The target is an OmpA/MotB protein from Pseudomonadota, possibly a single domain of it.

Target sequence: MLKPEGRAKLDDLAGKVQGINLEVVIAVGHTDSTGAAAYNQALSVRRAEAVKAYLVSKGIESNRIYTEGKGLTQPVADNATREGRSKNRRVEVEVVGTRKN

Starting nanobody (numbered sequentially, as is the target): QVQLVESGGGLVQAGGSLRLSCAASGSSFKLILLGWYRQAPGKQREVVATSFYDGDQNYADSVKGRFTISRDNDKNTVDLQMNNLKPEDTADYYCRAILSIIGGMTNYYWGQGTQVTVSS

This is the structural model for those sequences.
């Protein structure tokens, strides 16, 4: 389940979608380096799918939301620290489209 | 590295047809979106037709019934069959790709463009 601050960010993103000619929303899940690679791959997919489910509940068509997981392979912070691992446990979401005129 | 190569543009009389082709080559990737956009002189770039990873397709209203997008997943190509061309279809046509590189990140590509001129 998504935390409140994550939902607020996704609500803002869902609002932006209404103002554009949407091409695709891309959700990519990630983990820290704790645990096996196969486990982390599956977890990262589940995280991305949870974001997709939330965005669908906000009115975005499911066939416009691409999901995948990158497991532990794409860290953005130091896995040796608690703070770094927390930053690595994330879903990166991008809205791709063009402005309406 | 992934590269997009367009072909098929040219000069055609109104009422005629052209087929544009775009091939995506390079490293292993998953296809998220392939499509065609166009930009006429002095106008903003606009979507013509797109094909999504799940097979869904979208067309601009101005080309519905005249243009058909198709793709070949074995060749990683996307074609635009343009029938009953009108002078208003004159533009530079650009291939657009959004790809997930296997072992890498999502990448966004535009082709170099191919000119289509429709004379009356």
């Amino acid at each position: 389940m998504l935390k409140p601050e994550g939902r607020a960010k996704l609500d803002d993103l869902a609002g932006k979608v209404q103002g554009i000619n949407l091409e695709v929303v891309i959700a990519v899940g990630h983990t820290d380096s704790t645990g096996a690679a196969a486990y982390n791959q599956a977890l990262s997919v589940r995280r991305a799918e949870a974001v997709k489910a939330y965005l669908v509940s906000k009115g975005i068509e499911s066939n416009r939301i691409y999901t995948e997981g990158k497991g532990l392979t794409q860290p953005v912070a130091d896995n040796a620290t608690r703070e770094g691992r927390s930053k690595n446990r994330r879903v990166e979401v991008e809205v791709v489209g063009t402005r309406k005129n | 590295q992934v590269q997009l190569v367009e072909s098929g543009g040219g000069l055609v009389q109104a009422g005629g047809s052209l087929r544009l082709s775009c091939a995506a080559s390079g490293s292993s990737f998953k296809l998220i979106l392939l499509g065609w956009y166009r930009q006429a002189p002095g106008k903003q770039r606009e979507v013509v037709a797109t094909s999504f990873y799940d097979g869904d397709q979208n067309y601009a209203d101005s080309v519905k019934g005249r243009f058909t997008i198709s793709r070949d997943n074995d060749k990683n190509t996307v074609d635009l069959q343009m029938n009953n061309l009108k002078p208003e279809d004159t533009a530079d046509y650009y291939c657009r790709a959004i790809l997930s590189i296997i072992g890498g990140m999502t990448n966004y590509y535009w082709g170099q463009g191919t000119q289509v001129t429709v004379s009356s």

All structures and binding effects described here were predicted by computer, and none was measured in a laboratory.

The first mutant carried I32H in CDR1, and computed binding went down. The binder's Ile32 had rested against the target's Tyr66, whereas with histidine no reliable pose emerged. A polar ring may have been a poor substitute for an aliphatic group beside that tyrosine. The starting design remained the incumbent.

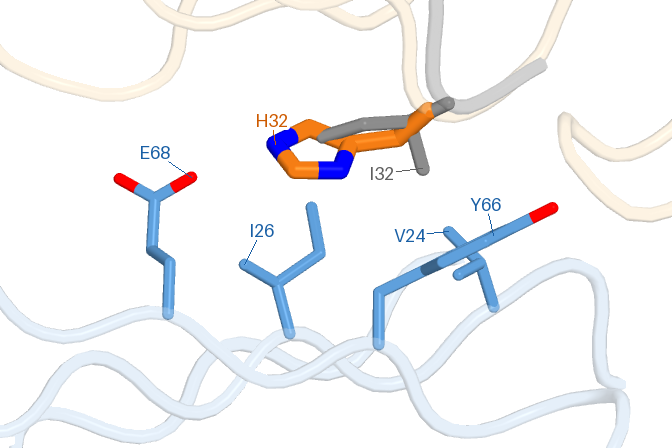
I32H is shown near the target's Ile26 and Tyr66, with the old side chain in gray, the new one in orange and target residues in blue. Each close-up shows one of several predicted models, with close polar atoms joined by dashes; some don't hold up in repeat predictions, and the text doesn't count them.

F52L, in CDR2, was predicted to be helpful. Phenylalanine had lain against the target's Glu23 and Arg64; leucine kept the Arg64 contact and exchanged Glu23 for Val24, a more natural partner for a hydrophobic group. The binder's Ile32 also reached the target's Ile26. Improved nonpolar packing apparently outweighed the loss of hydrogen bonds from the binder's Asp56 and Tyr108, and this mutant became the incumbent.

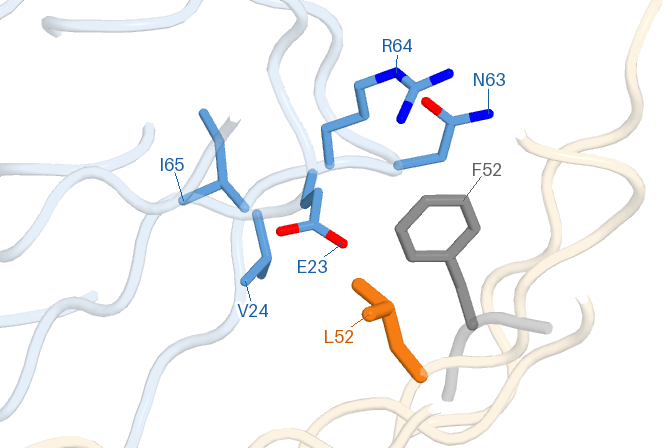
F52L is shown with the target's Glu23, Val24 and Arg64.

With D54S, also in CDR2, computed binding went up. Aspartate had only grazed the target's Ile65 and Tyr66, and serine only grazed Tyr66, so the contacts offered no clear explanation. The mutation was carried forward.

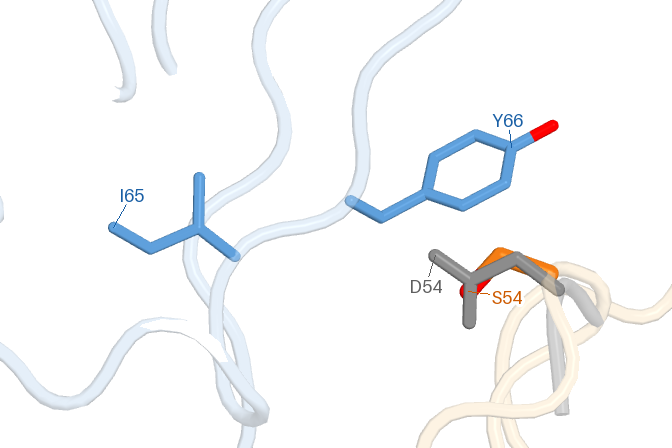
D54S is shown beside the target's Ile65 and Tyr66.

The predicted effect of L52N/I102N was negative. Asn52 hydrogen-bonded to the backbone of the target's Asn63, but gave up leucine's packing on Val24 and Arg64. In CDR3, Asn102 lost isoleucine's faint contact with the target's Gln74. The pose shifted, and the binder's Gln57 and Asn58 lost their hydrogen bonds to Asn63. Neither mutation could be blamed individually.

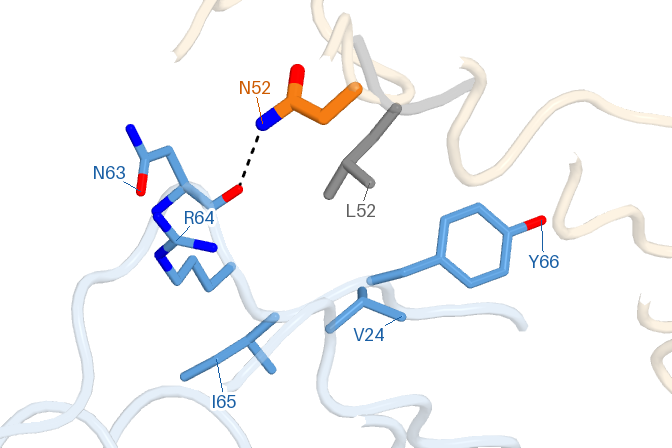
L52N is shown with the target's Val24, Asn63 and Arg64.

L52S/N58Y was predicted to bind worse than the incumbent. Serine, small and polar, merely brushed the target's Glu23. In CDR2, Asn58 had hydrogen-bonded to the target's Asn63 and lain against Arg64, but the larger tyrosine engaged Asn21 instead. The binder moved, gaining other contacts with Val24 while breaking the salt bridge between its Lys30 and the target's Glu68.

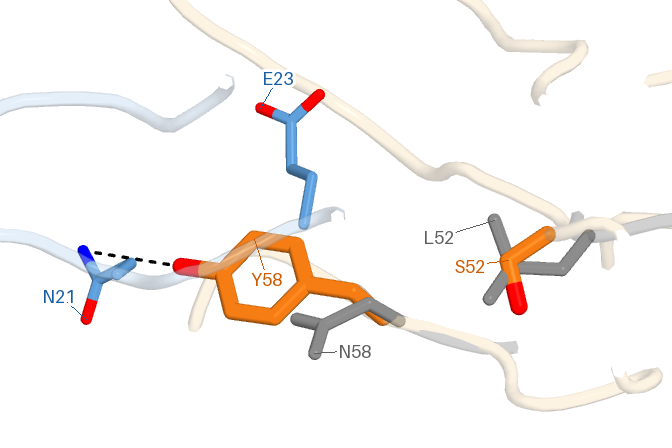
L52S/N58Y is shown near the target's Asn21 and Glu23, with the old binder laid onto the new pose.

L52E sent computed binding sharply down. The glutamate formed a salt bridge with the target's Arg64, but it also sat close to the like-charged Glu23, and the binder adopted a different pose. Repulsion and the loss of leucine's contact with Val24 probably cost more than the ion pair returned.

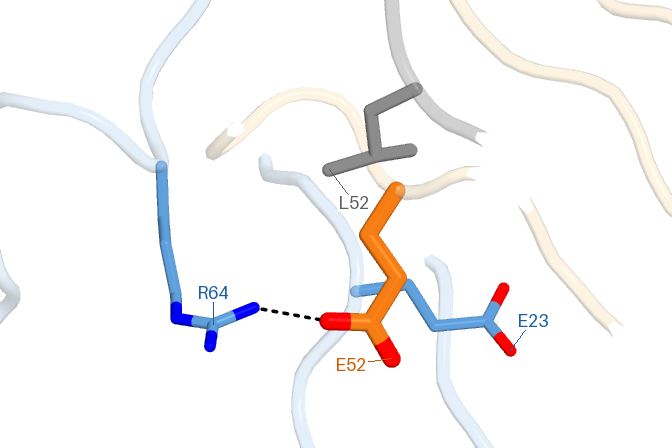
L52E is shown with the target's Glu23 and Arg64, with the old binder laid onto the new pose.

The CDR3 mutant I98Y/T106Y was predicted to bind much worse. Ile98 had fitted against the target's Glu23 and Val96; tyrosine kept Val96, left Glu23 for Ile26 and hydrogen-bonded to Glu94. Thr106 had both packed against and hydrogen-bonded to Glu94, which Tyr106 hardly reached. The binder's Leu33 also came away from Glu23. Either ring, or both, may have been too bulky for this stretch of the target's sheet.

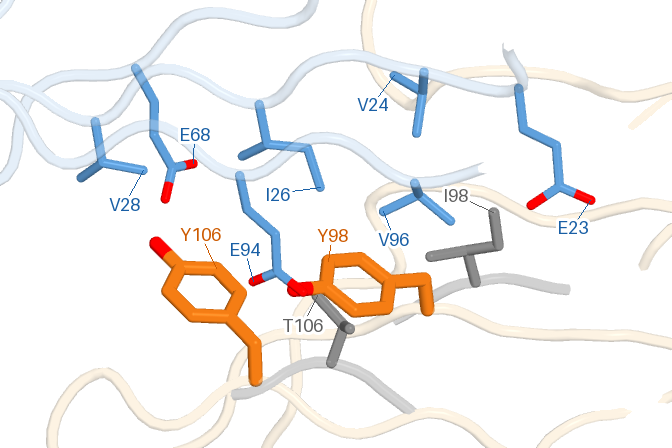
I98Y/T106Y is shown with the target's Glu23, Ile26, Glu94 and Val96.

For L52G, the predicted effect was strongly negative. Without a side chain, position 52 no longer held the target's Val24 and Arg64. The pose shifted, CDR3 found hydrogen bonds to Glu68 and Lys70, and the binder's Lys30, Ile32 and Gln57 lost contacts. Leucine thus appeared to help position the whole binder, in addition to filling its own site.

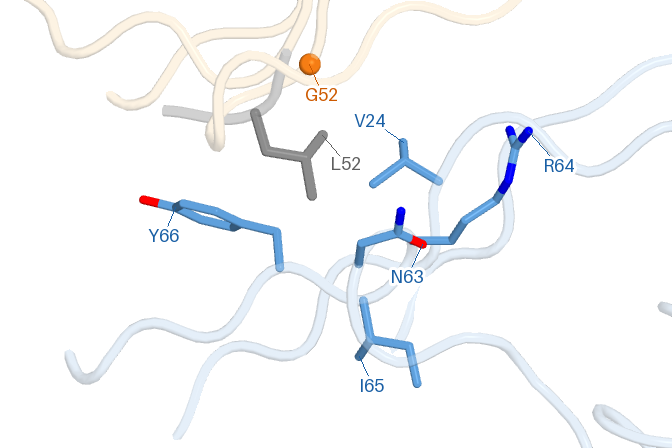
L52G is shown with the target's Val24, Arg64 and Tyr66.

Computed binding went down with D56V/I98L. In CDR2, valine lay against the target's Asn63 as aspartate had. Leu98, however, touched Ile26 in place of Glu23 and Val96, and in the shifted pose the binder's Gln57 and Asn58 lost their hydrogen bonds to Asn63. The different branching of leucine may have mattered, although its effect could not be separated from that of Val56.

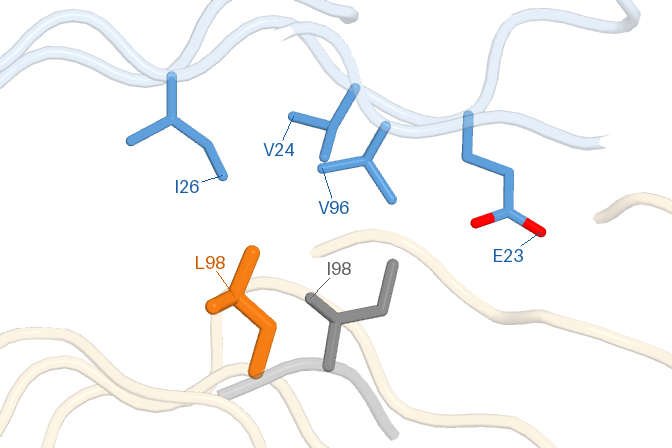
I98L is shown with the target's Glu23, Ile26 and Val96.

L52Q was predicted to be very harmful. Glutamine hydrogen-bonded to the backbone of the target's Glu23 but did not reproduce the packing on Val24 and Arg64. The binder shifted and lost its Lys30 salt bridge to Glu68. Even uncharged, a polar side chain seemed a poor replacement for hydrophobic contact here.

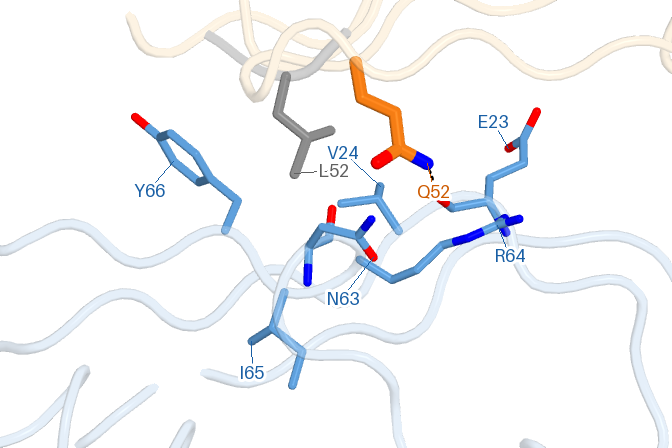
L52Q is shown with the target's Glu23, Val24 and Arg64.

S54D/I102R had a positive predicted effect and became the incumbent. The restored Asp54 now rested on the target's Tyr66, while Arg102, like isoleucine before it, only skimmed Gln74. This mutant differed from the earlier F52L design by I102R alone and surpassed it, which pointed to the arginine as useful. Its slight contact did not reveal why.

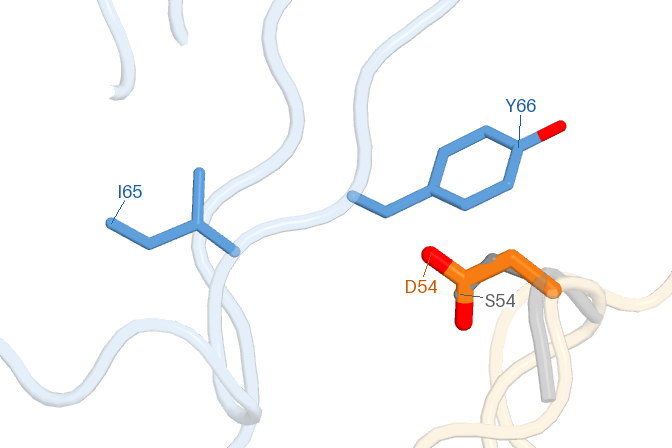
S54D is shown beside the target's Ile65 and Tyr66.

With I98F, computed binding fell steeply. In the incumbent, Ile98 nestled against the target's Glu23, Val24 and Val96. Phenylalanine retained Val96 but exchanged the others for Ile26. Since both side chains are hydrophobic, the result suggested that the site selected for a compact, branched shape.

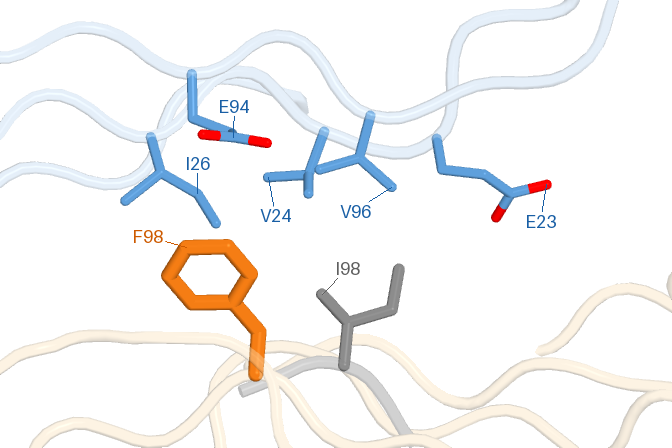
I98F is shown with the target's Glu23, Val24, Ile26 and Val96.

T106I was predicted to be harmful. Isoleucine kept threonine's packing on the target's Glu94 and added Ile26, and the binder's Tyr108 gained a hydrogen bond to Glu94, though Asp54 left Tyr66. The contacts did not readily explain the decline, but a small hydroxyl-bearing residue may have suited the neighboring carboxylate better.

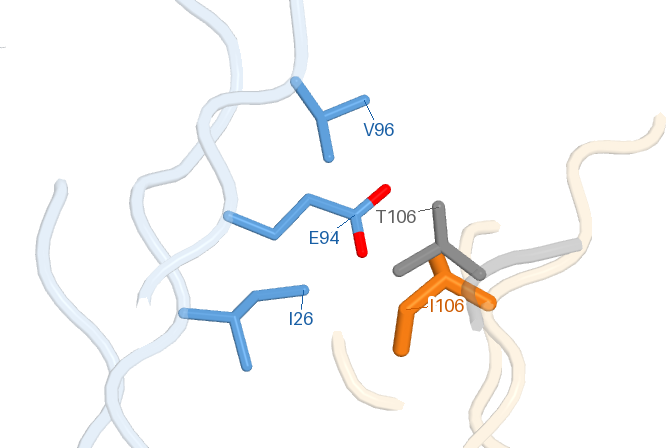
T106I is shown with the target's Ile26 and Glu94.

The mutant Y53S/T106R was predicted to bind worse. Arg106 formed a salt bridge with the target's Glu94 and reached Ile26, but in CDR2 serine retained little of Tyr53's packing against the target's Tyr66. The binder's Leu52 also lost Arg64, and Ile98 lost Glu23. The new ion pair did not rescue the combination, and the share of each mutation remained unknown.

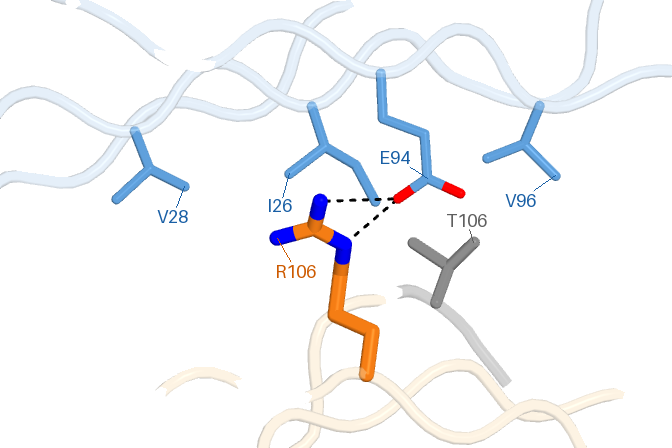
T106R is shown with the target's Ile26 and Glu94.

K30F/I98L drove computed binding far down. It removed the CDR1 lysine that paired with the target's Glu68 and altered the side chain seated on Glu23, Val24 and Val96. No dependable pose was found, so new contacts could not be assigned. Leu98 had allowed a pose in an earlier mutant, hinting that the lost salt bridge contributed.

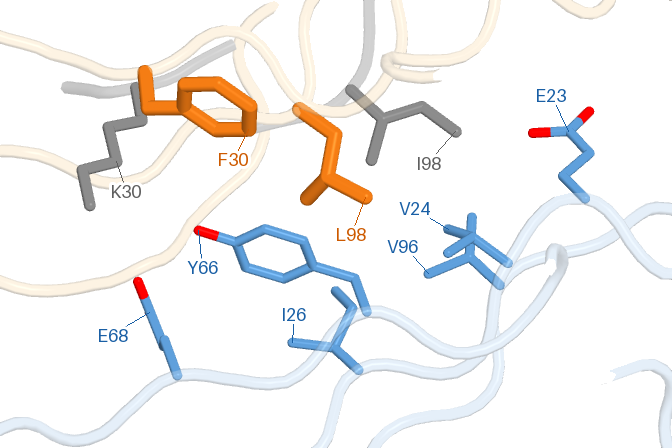
K30F/I98L is shown with the target's Glu23, Val24, Glu68 and Val96.

The predicted effect of N58H/R96H was heavily negative. Asn58 had hydrogen-bonded to both the backbone and the side chain of the target's Asn63, whereas histidine engaged only Arg64. In CDR3, Arg96's salt bridge to the target's Glu23 gave way to a hydrogen bond. Histidine, usually neutral and more rigid than either residue, probably mimicked their polar interactions poorly, though either change could have dominated.

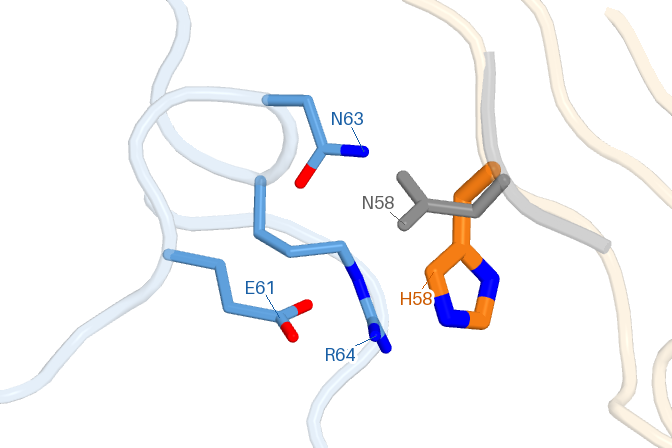
N58H is shown with the target's Asn63 and Arg64.

L52I was predicted to bind far worse, although isoleucine touched the target's Val24 and Arg64 just as leucine had. The differences lay nearby: the binder's Leu33 lost Val24, Asp54 lost Tyr66, and Gln57 lost its backbone hydrogen bond to Asn63. Branching closer to the backbone may have disturbed how the surrounding residues sat on the target.

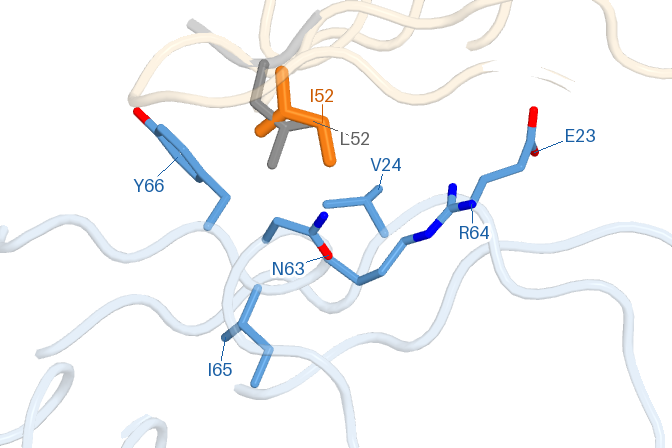
L52I is shown with the target's Val24, Asn63, Arg64 and Tyr66.

Computed binding went up with the CDR3 mutant G103Y/Y108R. Gly103 had scarcely touched the target's Gln74 and Glu92, whereas tyrosine lay across Glu92 and Glu94. Arg108 kept the old tyrosine's contact with Val96. The binder also gained a backbone hydrogen bond from Gly104 to Glu94 and a salt bridge from Asp56 to the target's Lys52, while Thr106 stopped packing on Glu94. Broader coverage and added positive charge near an acidic patch were both plausible causes, and the mutations were kept together.

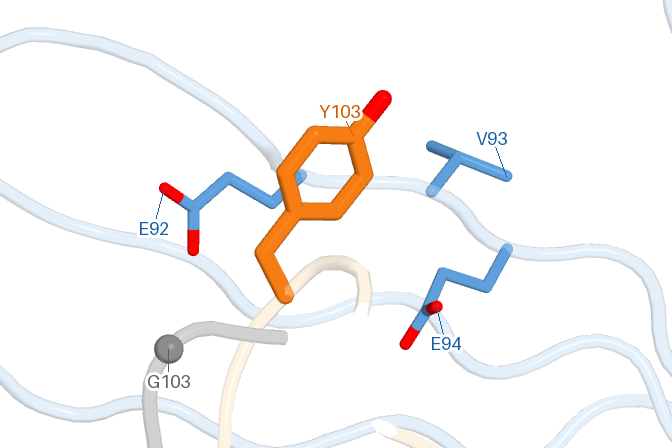
G103Y is shown with the target's Glu92 and Glu94, with the old binder laid onto the new pose.

This last incumbent, F52L/I102R/G103Y/Y108R relative to the start, was the best design overall. It was predicted to bind far better than the starting nanobody, with a confidently modelled interface.

Final sequence: QVQLVESGGGLVQAGGSLRLSCAASGSSFKLILLGWYRQAPGKQREVVATSLYDGDQNYADSVKGRFTISRDNDKNTVDLQMNNLKPEDTADYYCRAILSIRYGMTNRYWGQGTQVTVSS

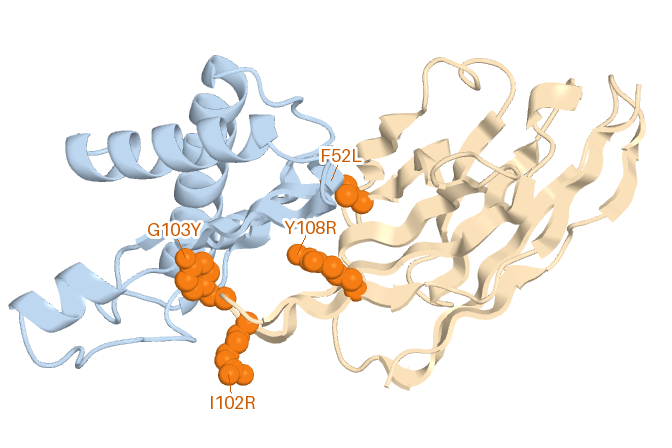
The final complex is shown with the target in pale blue, the binder in pale orange and the side chains that differ from the start as orange spheres.

Against this target, the predictions favored a closely fitted hydrophobic center on the exposed strands. Binder position 52 did best as leucine, against the target's Val24, Arg64 and Tyr66, and position 98 as isoleucine, against Glu23, Val24 and Val96. The binder's Ile32, Leu33 and Tyr53 extended that packing, with Ile32 and Tyr53 resting on Tyr66.

Around this center, the favored design matched the target's polar groups: Lys30 with the target's Glu68, Arg96 and the framework Tyr37 with Glu23, Asp56 with Lys52, and Asn58 and the Gln57 backbone with Asn63. Near the target's Glu92 and Glu94, the predictions preferred a small, polar threonine at binder position 106, along with tyrosine at 103 paired with arginine at 108. Arginine was also favored at 102, for reasons the contacts left open.

The changes to avoid were polar, acidic or absent side chains at binder position 52, aromatic bulk at 98, histidine at 32, and even the conservative exchange of Leu52 for isoleucine. In these models, a new hydrogen bond or salt bridge did not make up for disrupting the central packing.